The starting design was a helical minibinder of 92 residues, set against the tRNA-binding domain of the phenylalanine--tRNA ligase beta subunit from Rickettsia bellii.

Target sequence: AADLQKFEVAYIVSTKPHPSADKLKICEVETKNGNLQIVCGASNARAGIKVVLANIGVEIPNGKFKIKESNIRGEKSCGMLCSEEELFLASESEGIIELPEDAVVGEPFT

Starting binder sequence: NKRVEAANDVFLFIMSYYGGKARSAMMKLFRKKLDEVKAEEDARKVVSEYIEEMNKILDELEAEDKDDLKKLLQDNKDDIVELFKEVYLERQ

All structures and outcomes described here were predicted by computation, not measured.

On the binder's first helix, F11, L12 and M15 gathered around target F65, and S16 made a backbone hydrogen bond with target G41. The second helix faced an acidic stretch, where binder K21, R23 and K28 formed salt bridges with target E94, E86 and E85, respectively. On the fourth helix, binder D65 and D68 both paired with target R73.

In step 1, the binder carrying D9S/K21P was predicted to bind comparably to the starting design, which was kept. Binder position 9 gave up its salt bridge with target K68, and the proline still rested against target E94 but could not pair with its charge. Losing both bridges cost little overall, perhaps because exposed charges are already well accommodated by water.

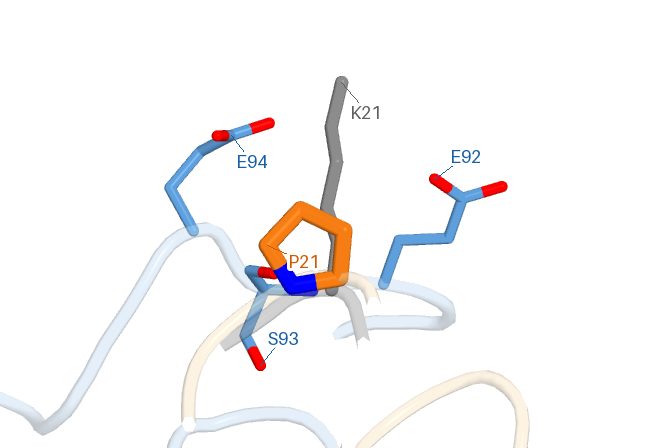
Binder K21P beside target E92, S93 and E94, with the old side chain gray, the new one orange and target residues blue. Throughout, dashed lines are the polar contacts of just the one model drawn; the text follows the consensus of the predictions, so the two can differ.

In step 2, Y17E/S24H/D65Q made predicted binding weaker. Binder Y17 had lain against target A21 and L24, while binder S24 had hydrogen-bonded to target E85 and binder D65 had paired with target R73. The variant could not be placed reliably, so its contacts were unknown. Putting a charge against a nonpolar patch and removing a salt bridge were both plausible costs.

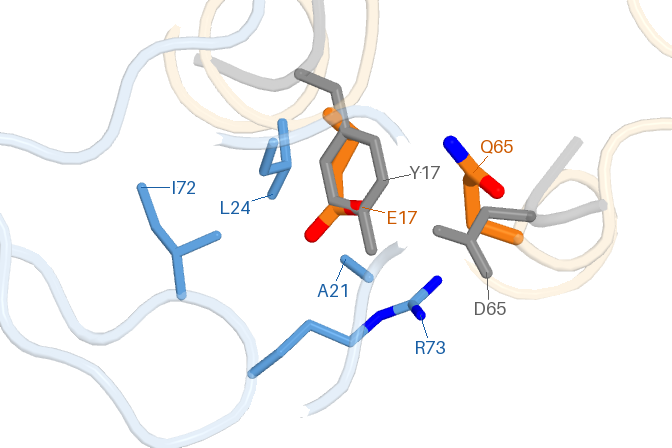
Binder Y17E and D65Q with target A21, L24, I72 and R73.

When S24R/V87D was made in step 3, the binder's computed affinity slipped. A long arginine replaced the small serine that had bonded to target E85, while binder V87, on the fourth helix, had made no lasting contact. No dependable arrangement emerged. Arginine might seem suited to an acidic surface, but there may have been too little room, and the aspartate may also have destabilized its helix.

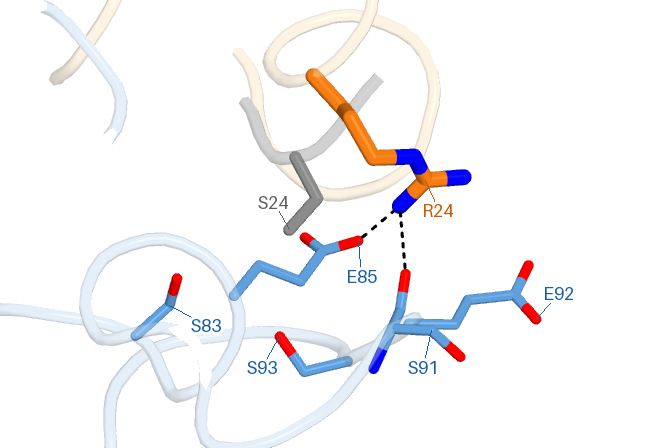
Binder S24R with target S83, E85, S91, E92 and S93.

The G20T/R31M/D65Y form in step 4 was predicted to grip the target less tightly. Binder G20, in the loop after the first helix, had only grazed target S93 to G95, and binder R31 had brushed target N62 and F88. The new placement was uncertain. As in step 2, the binder lost an acidic partner for target R73, though that loss was not tested alone.

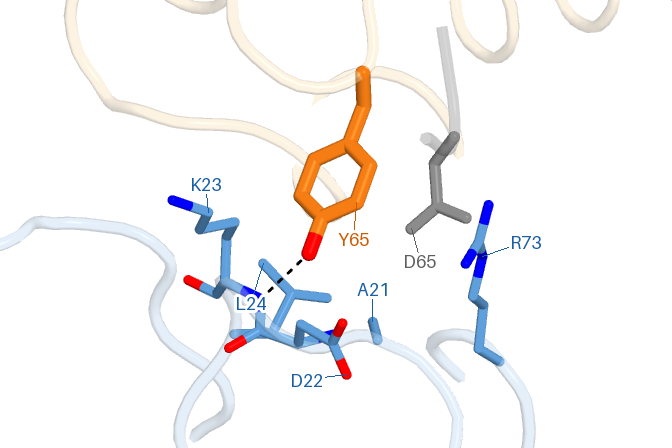
Binder D65Y with target A21, D22, K23, L24 and R73.

Carrying L12Q/K21P in step 5, the binder was predicted to bind better than the start, and it became the best design so far. Like the leucine, binder Q12 lay against target F65 and I67, but its amide added a hydrogen bond to the backbone of target K68. Binder N8 and S24 also gained bonds to the target backbone, at K64 and S93. The proline again touched target E94 without the lysine's salt bridge. Since K21P had been part of a neutral pair in step 1, glutamine was the likelier contributor, although it was not isolated.

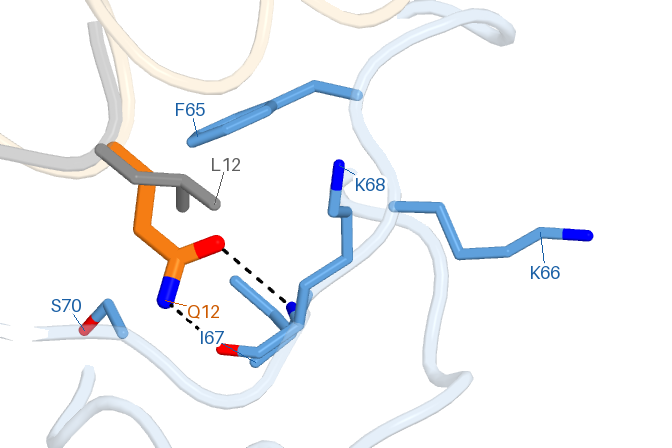
Binder L12Q with target F65, K66, I67, K68 and S70.

Step 6 put Y18Q/G19Y in the loop, giving what was predicted to be a poorer binder than the best design so far. Both positions went from glancing to closer contact, binder Q18 with target G41 and A42 and binder Y19 with target K23. However, the first helix lost contacts with target K64, F65 and I72, suggesting that the bulkier loop had shifted it.

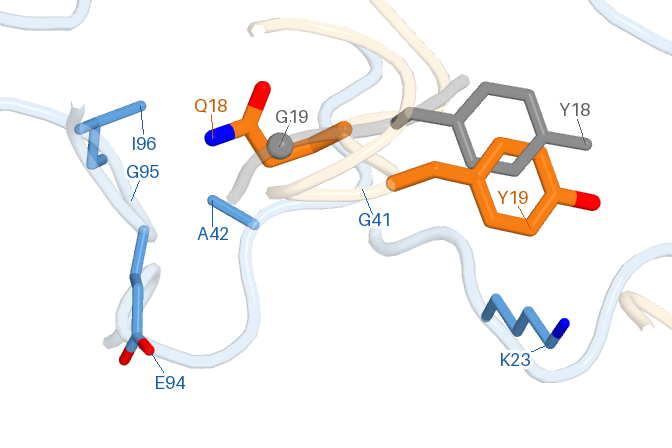
Binder Y18Q and G19Y with target K23, G41, A42 and E94 to I96.

Computationally, the binder carrying M15H/L83F in step 7 bound far less favorably than the best design so far. Binder M15 had nestled against target F65, M80 and E86, and binder L83 against target K64. The model settled on no clear binding position. A rigid, polar histidine may have been a poor substitute for flexible methionine on that largely nonpolar patch.

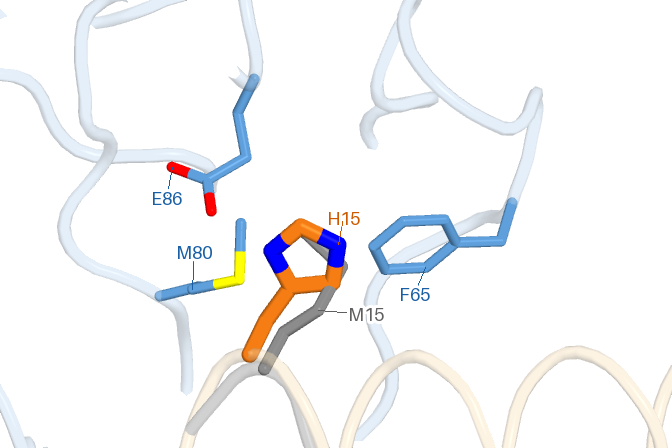
Binder M15H with target F65, M80 and E86.

In step 8, Q12I/S24Y made modelled binding much weaker. Isoleucine could not reproduce the side-chain hydrogen bond from binder Q12 to target K68, and tyrosine was far larger than the serine that had fitted against target E85 and S93. Either could have mattered, but there was no trustworthy structure to tell them apart.

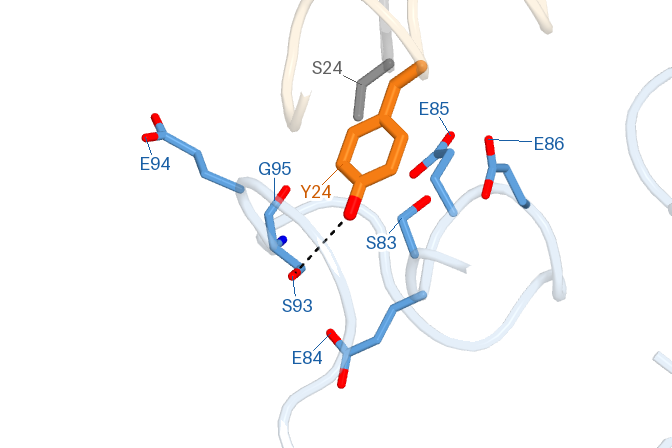
Binder S24Y with target S83 to E86 and S93 to G95.

With D9V/M15F in step 9, predicted affinity fell. Binder V9 touched target K68 but offered it no opposite charge. Binder F15 kept the methionine's contact with target F65 while losing those with target M80 and E86, and binder N8 lost its bond to target K64. The stiff ring may have followed this surface less well than methionine did.

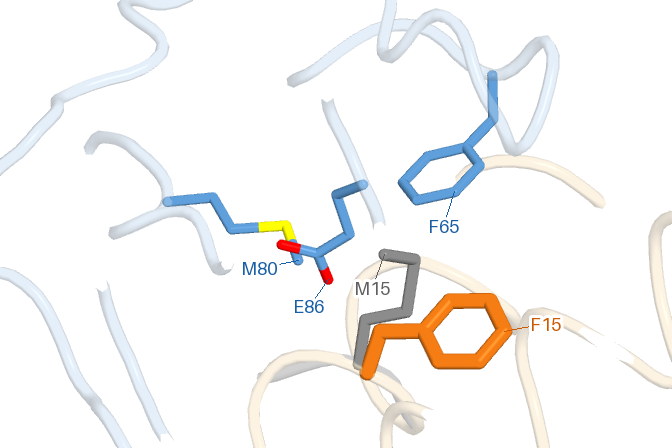
Binder M15F with target F65, M80 and E86.

The Q12Y/Y18Q/F30T form in step 10 was expected to hold the target far less tightly. Binder Y18 and F30 had only skimmed target K23 and N62, so the clearest interface change was the removal of the glutamine bonded to target K68. The variant's placement was unreliable, and trading phenylalanine for threonine might also have weakened the binder's second helix.

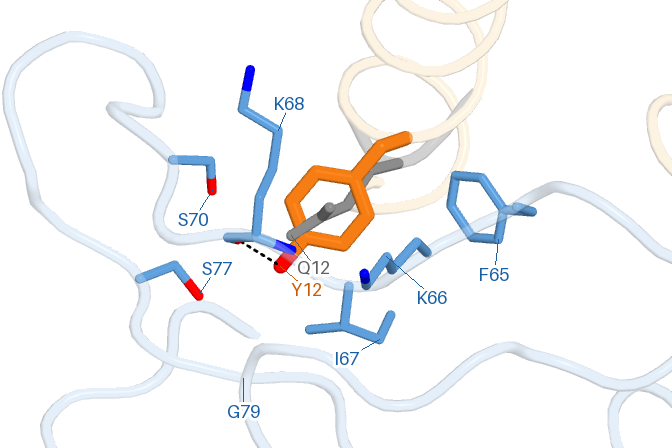
Binder Q12Y with target F65 to K68, S70, S77 and G79.

Carrying Y17Q/D65W/E90W in step 11, the binder was computed to bind far worse than the best design so far. Binder Y17 had leaned on target L24, and binder D65 and E90 had formed salt bridges with target R73 and K64. The new contacts could not be established, but neither tryptophan could supply the negative charge that had complemented those basic residues.

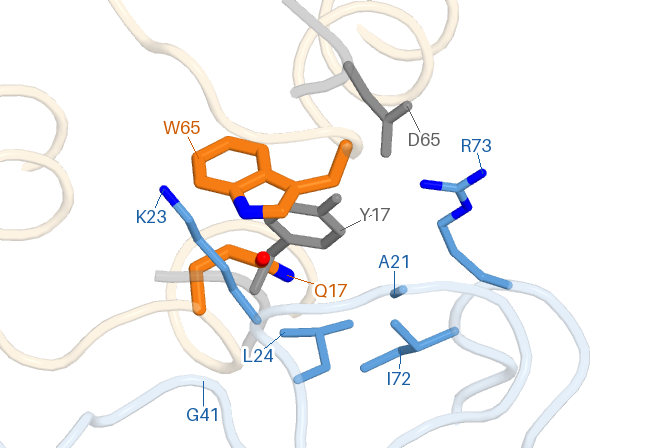
Binder Y17Q and D65W with target A21, K23, L24, I72 and R73.

Step 12 introduced N8M/Q12W, predicted to give a much poorer binder than the best design so far. Binder N8 and Q12, a helical turn apart, had both touched target F65 while bonding to the target backbone at K64 and K68. No convincing complex resulted. Larger, more hydrophobic side chains probably could not do both jobs as the amides had.

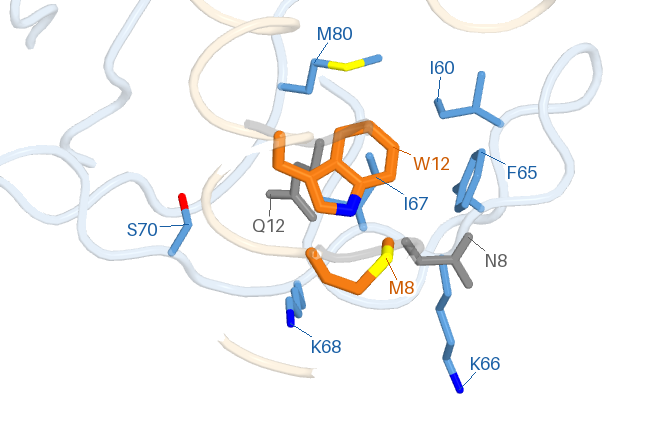
Binder N8M and Q12W with target I60, F65 to K68, S70 and M80.

In step 13, the binder carrying G19F/M27N compared very unfavorably with the best design so far in predicted binding. Binder G19 had lightly touched target G41, A42 and E94 to I96, and binder M27 had just reached target E85. Those faint contacts did not explain the loss, and the new arrangement was uncertain. Together with step 6, the result suggested that aromatic bulk fitted poorly at binder position 19.

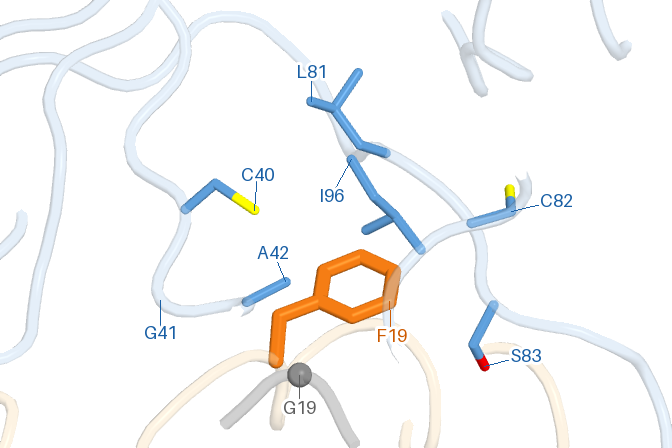
Binder G19F with target C40 to A42, L81 to S83 and I96.

In step 14, G20V/E86W made predicted binding much stronger, and both mutations joined L12Q/K21P in the best design so far. Where glycine had hardly reached the target, binder V20 sat snugly against target S83 and S93 to I96. On the fourth helix, binder W86 exchanged a salt bridge with target K64 for packing against it, as an aromatic ring can do along a lysine's hydrocarbon stem. Added packing plausibly explained the gain, but the two contributions could not be separated.

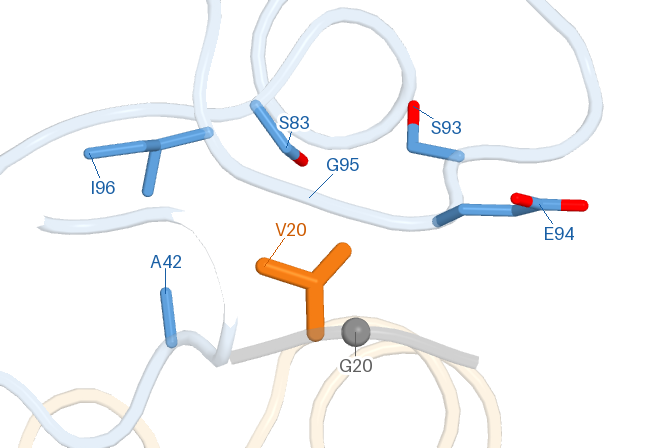
Binder G20V with target A42, S83 and S93 to I96.

When S16Q/S24Y was made in step 15, modelled affinity dropped sharply. Binder S16 had sat against target I72, close enough to share a backbone hydrogen bond with target G41, and binder S24 had bonded to target E85. The variant had no well-defined position. Enlarging two small residues so near the target may have held the surfaces apart.

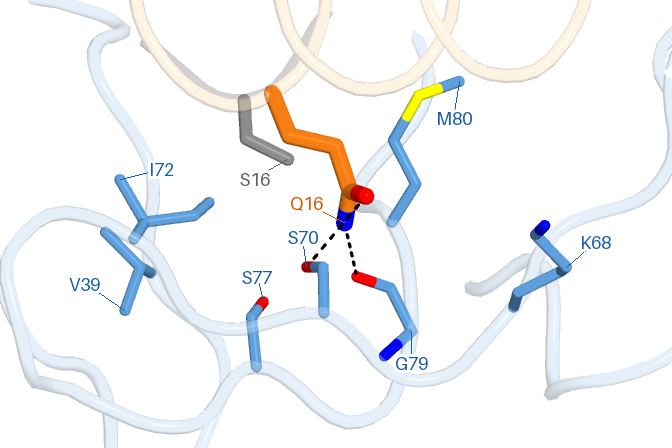
Binder S16Q with target V39, K68, S70, I72, G79 and M80.

The Q12V/S24R form in step 16 was predicted to grip far less tightly than the best design so far. Binder Q12 had been bonding to target S70 and the backbone of target K68, which a valine side chain could not do. Arginine again displaced the serine bonded to target E85. With no reliable complex to inspect, lost hydrogen bonds and crowding remained inferences.

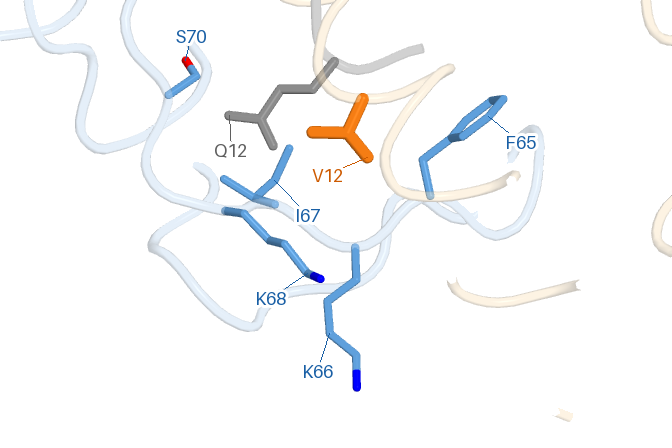
Binder Q12V with target F65, K66, I67, K68 and S70.

Carrying N8I/R23N in step 17, the binder was expected to bind far worse than the best design so far. Binder N8 had rested on target F65, while binder R23 had both paired with target E86 and bonded to the backbone of target L81. The new geometry was doubtful, but asparagine lacked arginine's charge and reach, making that mutation a reasonable suspect.

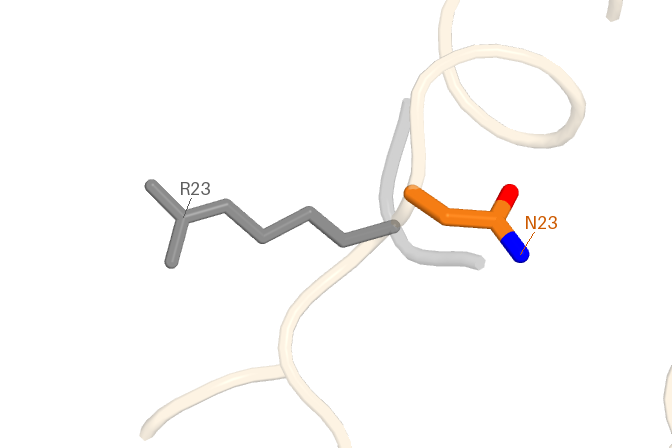
Binder R23N, with the old binder laid onto the new pose and no target residue near enough to draw.

Step 18 introduced F13Q/V20G/L83F, predicted to give a better binder than the best design so far, and all three were carried forward. Binder F83 reached target F65, where the leucine had by then made no stable contact. Binder Q13 only brushed target I72, which the phenylalanine had pressed against. Restoring glycine surrendered the valine's packing, but the backbone of neighboring binder G19 gained a hydrogen bond to target S83, and binder N8 gained one to target K66. The new aromatic contact and a resettled loop may have outweighed the losses. The result also pointed to M15H as the likelier problem in step 7, although the surrounding sequence differed.

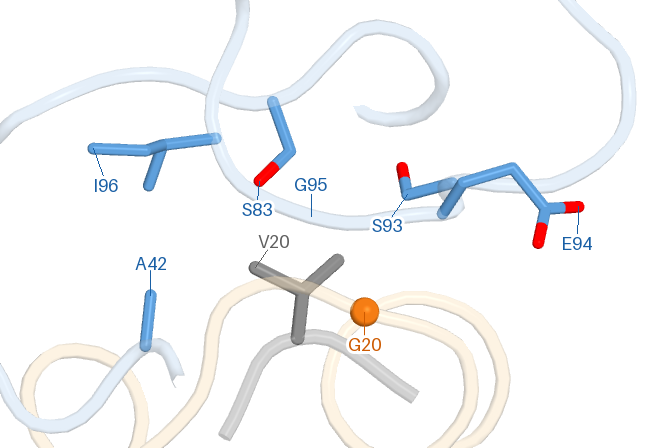
Binder V20G with target A42, S83 and S93 to I96.

Computationally, the binder carrying E5D/N8S/I80M in step 19 bound far less favorably than the best design so far, and it was set aside. The shorter binder D5 scarcely reached target K68, with which glutamate had formed a salt bridge. Binder S8 still touched target F65 but lacked the bond to target K66, and binder position 80 made no lasting contact either way. Farther off, binder G19 lost its bonds to target S83 and G95, suggesting that the disturbance had spread along the interface.

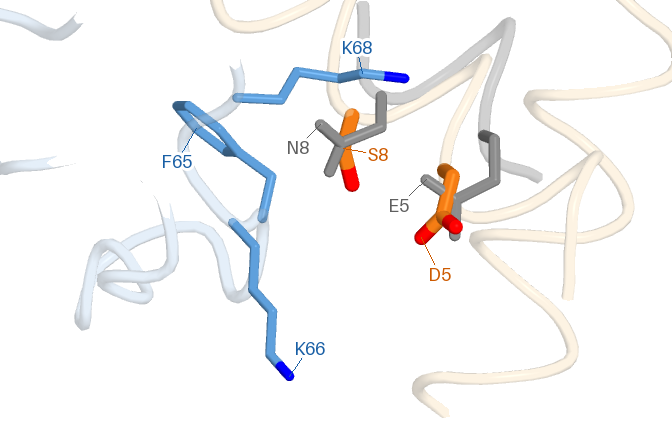
Binder E5D and N8S with target F65, K66 and K68.

The best design overall was that of step 18, predicted to bind far better than the start. It differed from the start by L12Q/F13Q/K21P/L83F/E86W, with binder position 20 back at glycine.

Final binder sequence: NKRVEAANDVFQQIMSYYGGPARSAMMKLFRKKLDEVKAEEDARKVVSEYIEEMNKILDELEAEDKDDLKKLLQDNKDDIVEFFKWVYLERQ

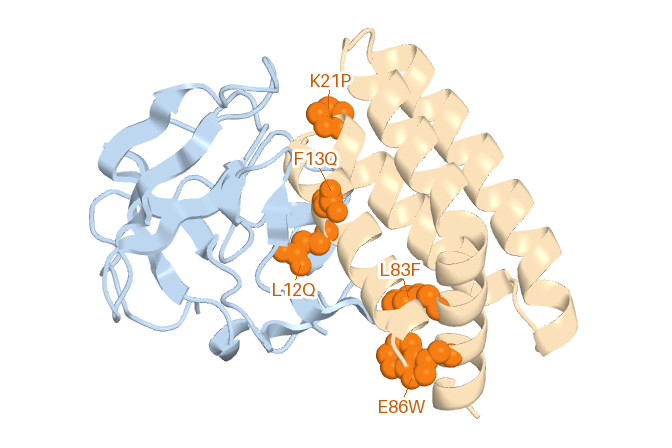
The whole final complex, with the target pale blue, the binder pale orange and the side chains that differ from the start as orange spheres.

Because every step combined mutations, the preferences at single positions remained inferences. The predictions favored a nonpolar cluster around target F65, supplied in the best design by binder F11, M27, F30 and F83, with methionine retained at binder position 15. Beside it they favored the amides of binder N8 and Q12, which could pack while bonding to the backbone of target K66 and K68. Tryptophan at binder position 86 accompanied a large predicted gain, though it kept no steady contact in the final complex.

Where the chains came close, the predictions favored small binder residues: S16, G19 and S24, with either glycine or valine workable at position 20. They also favored complementary charge, with binder R23, K28 and R31 facing target E86, E92 and E85, binder E5 facing target K68, and binder D65 and D68 facing target R73. They disfavored variants that added bulk at binder positions 16, 19 or 24, replaced binder Q12 with a hydrophobic residue, removed binder Y17 from against target L24, or gave up the charge of binder R23 or D65.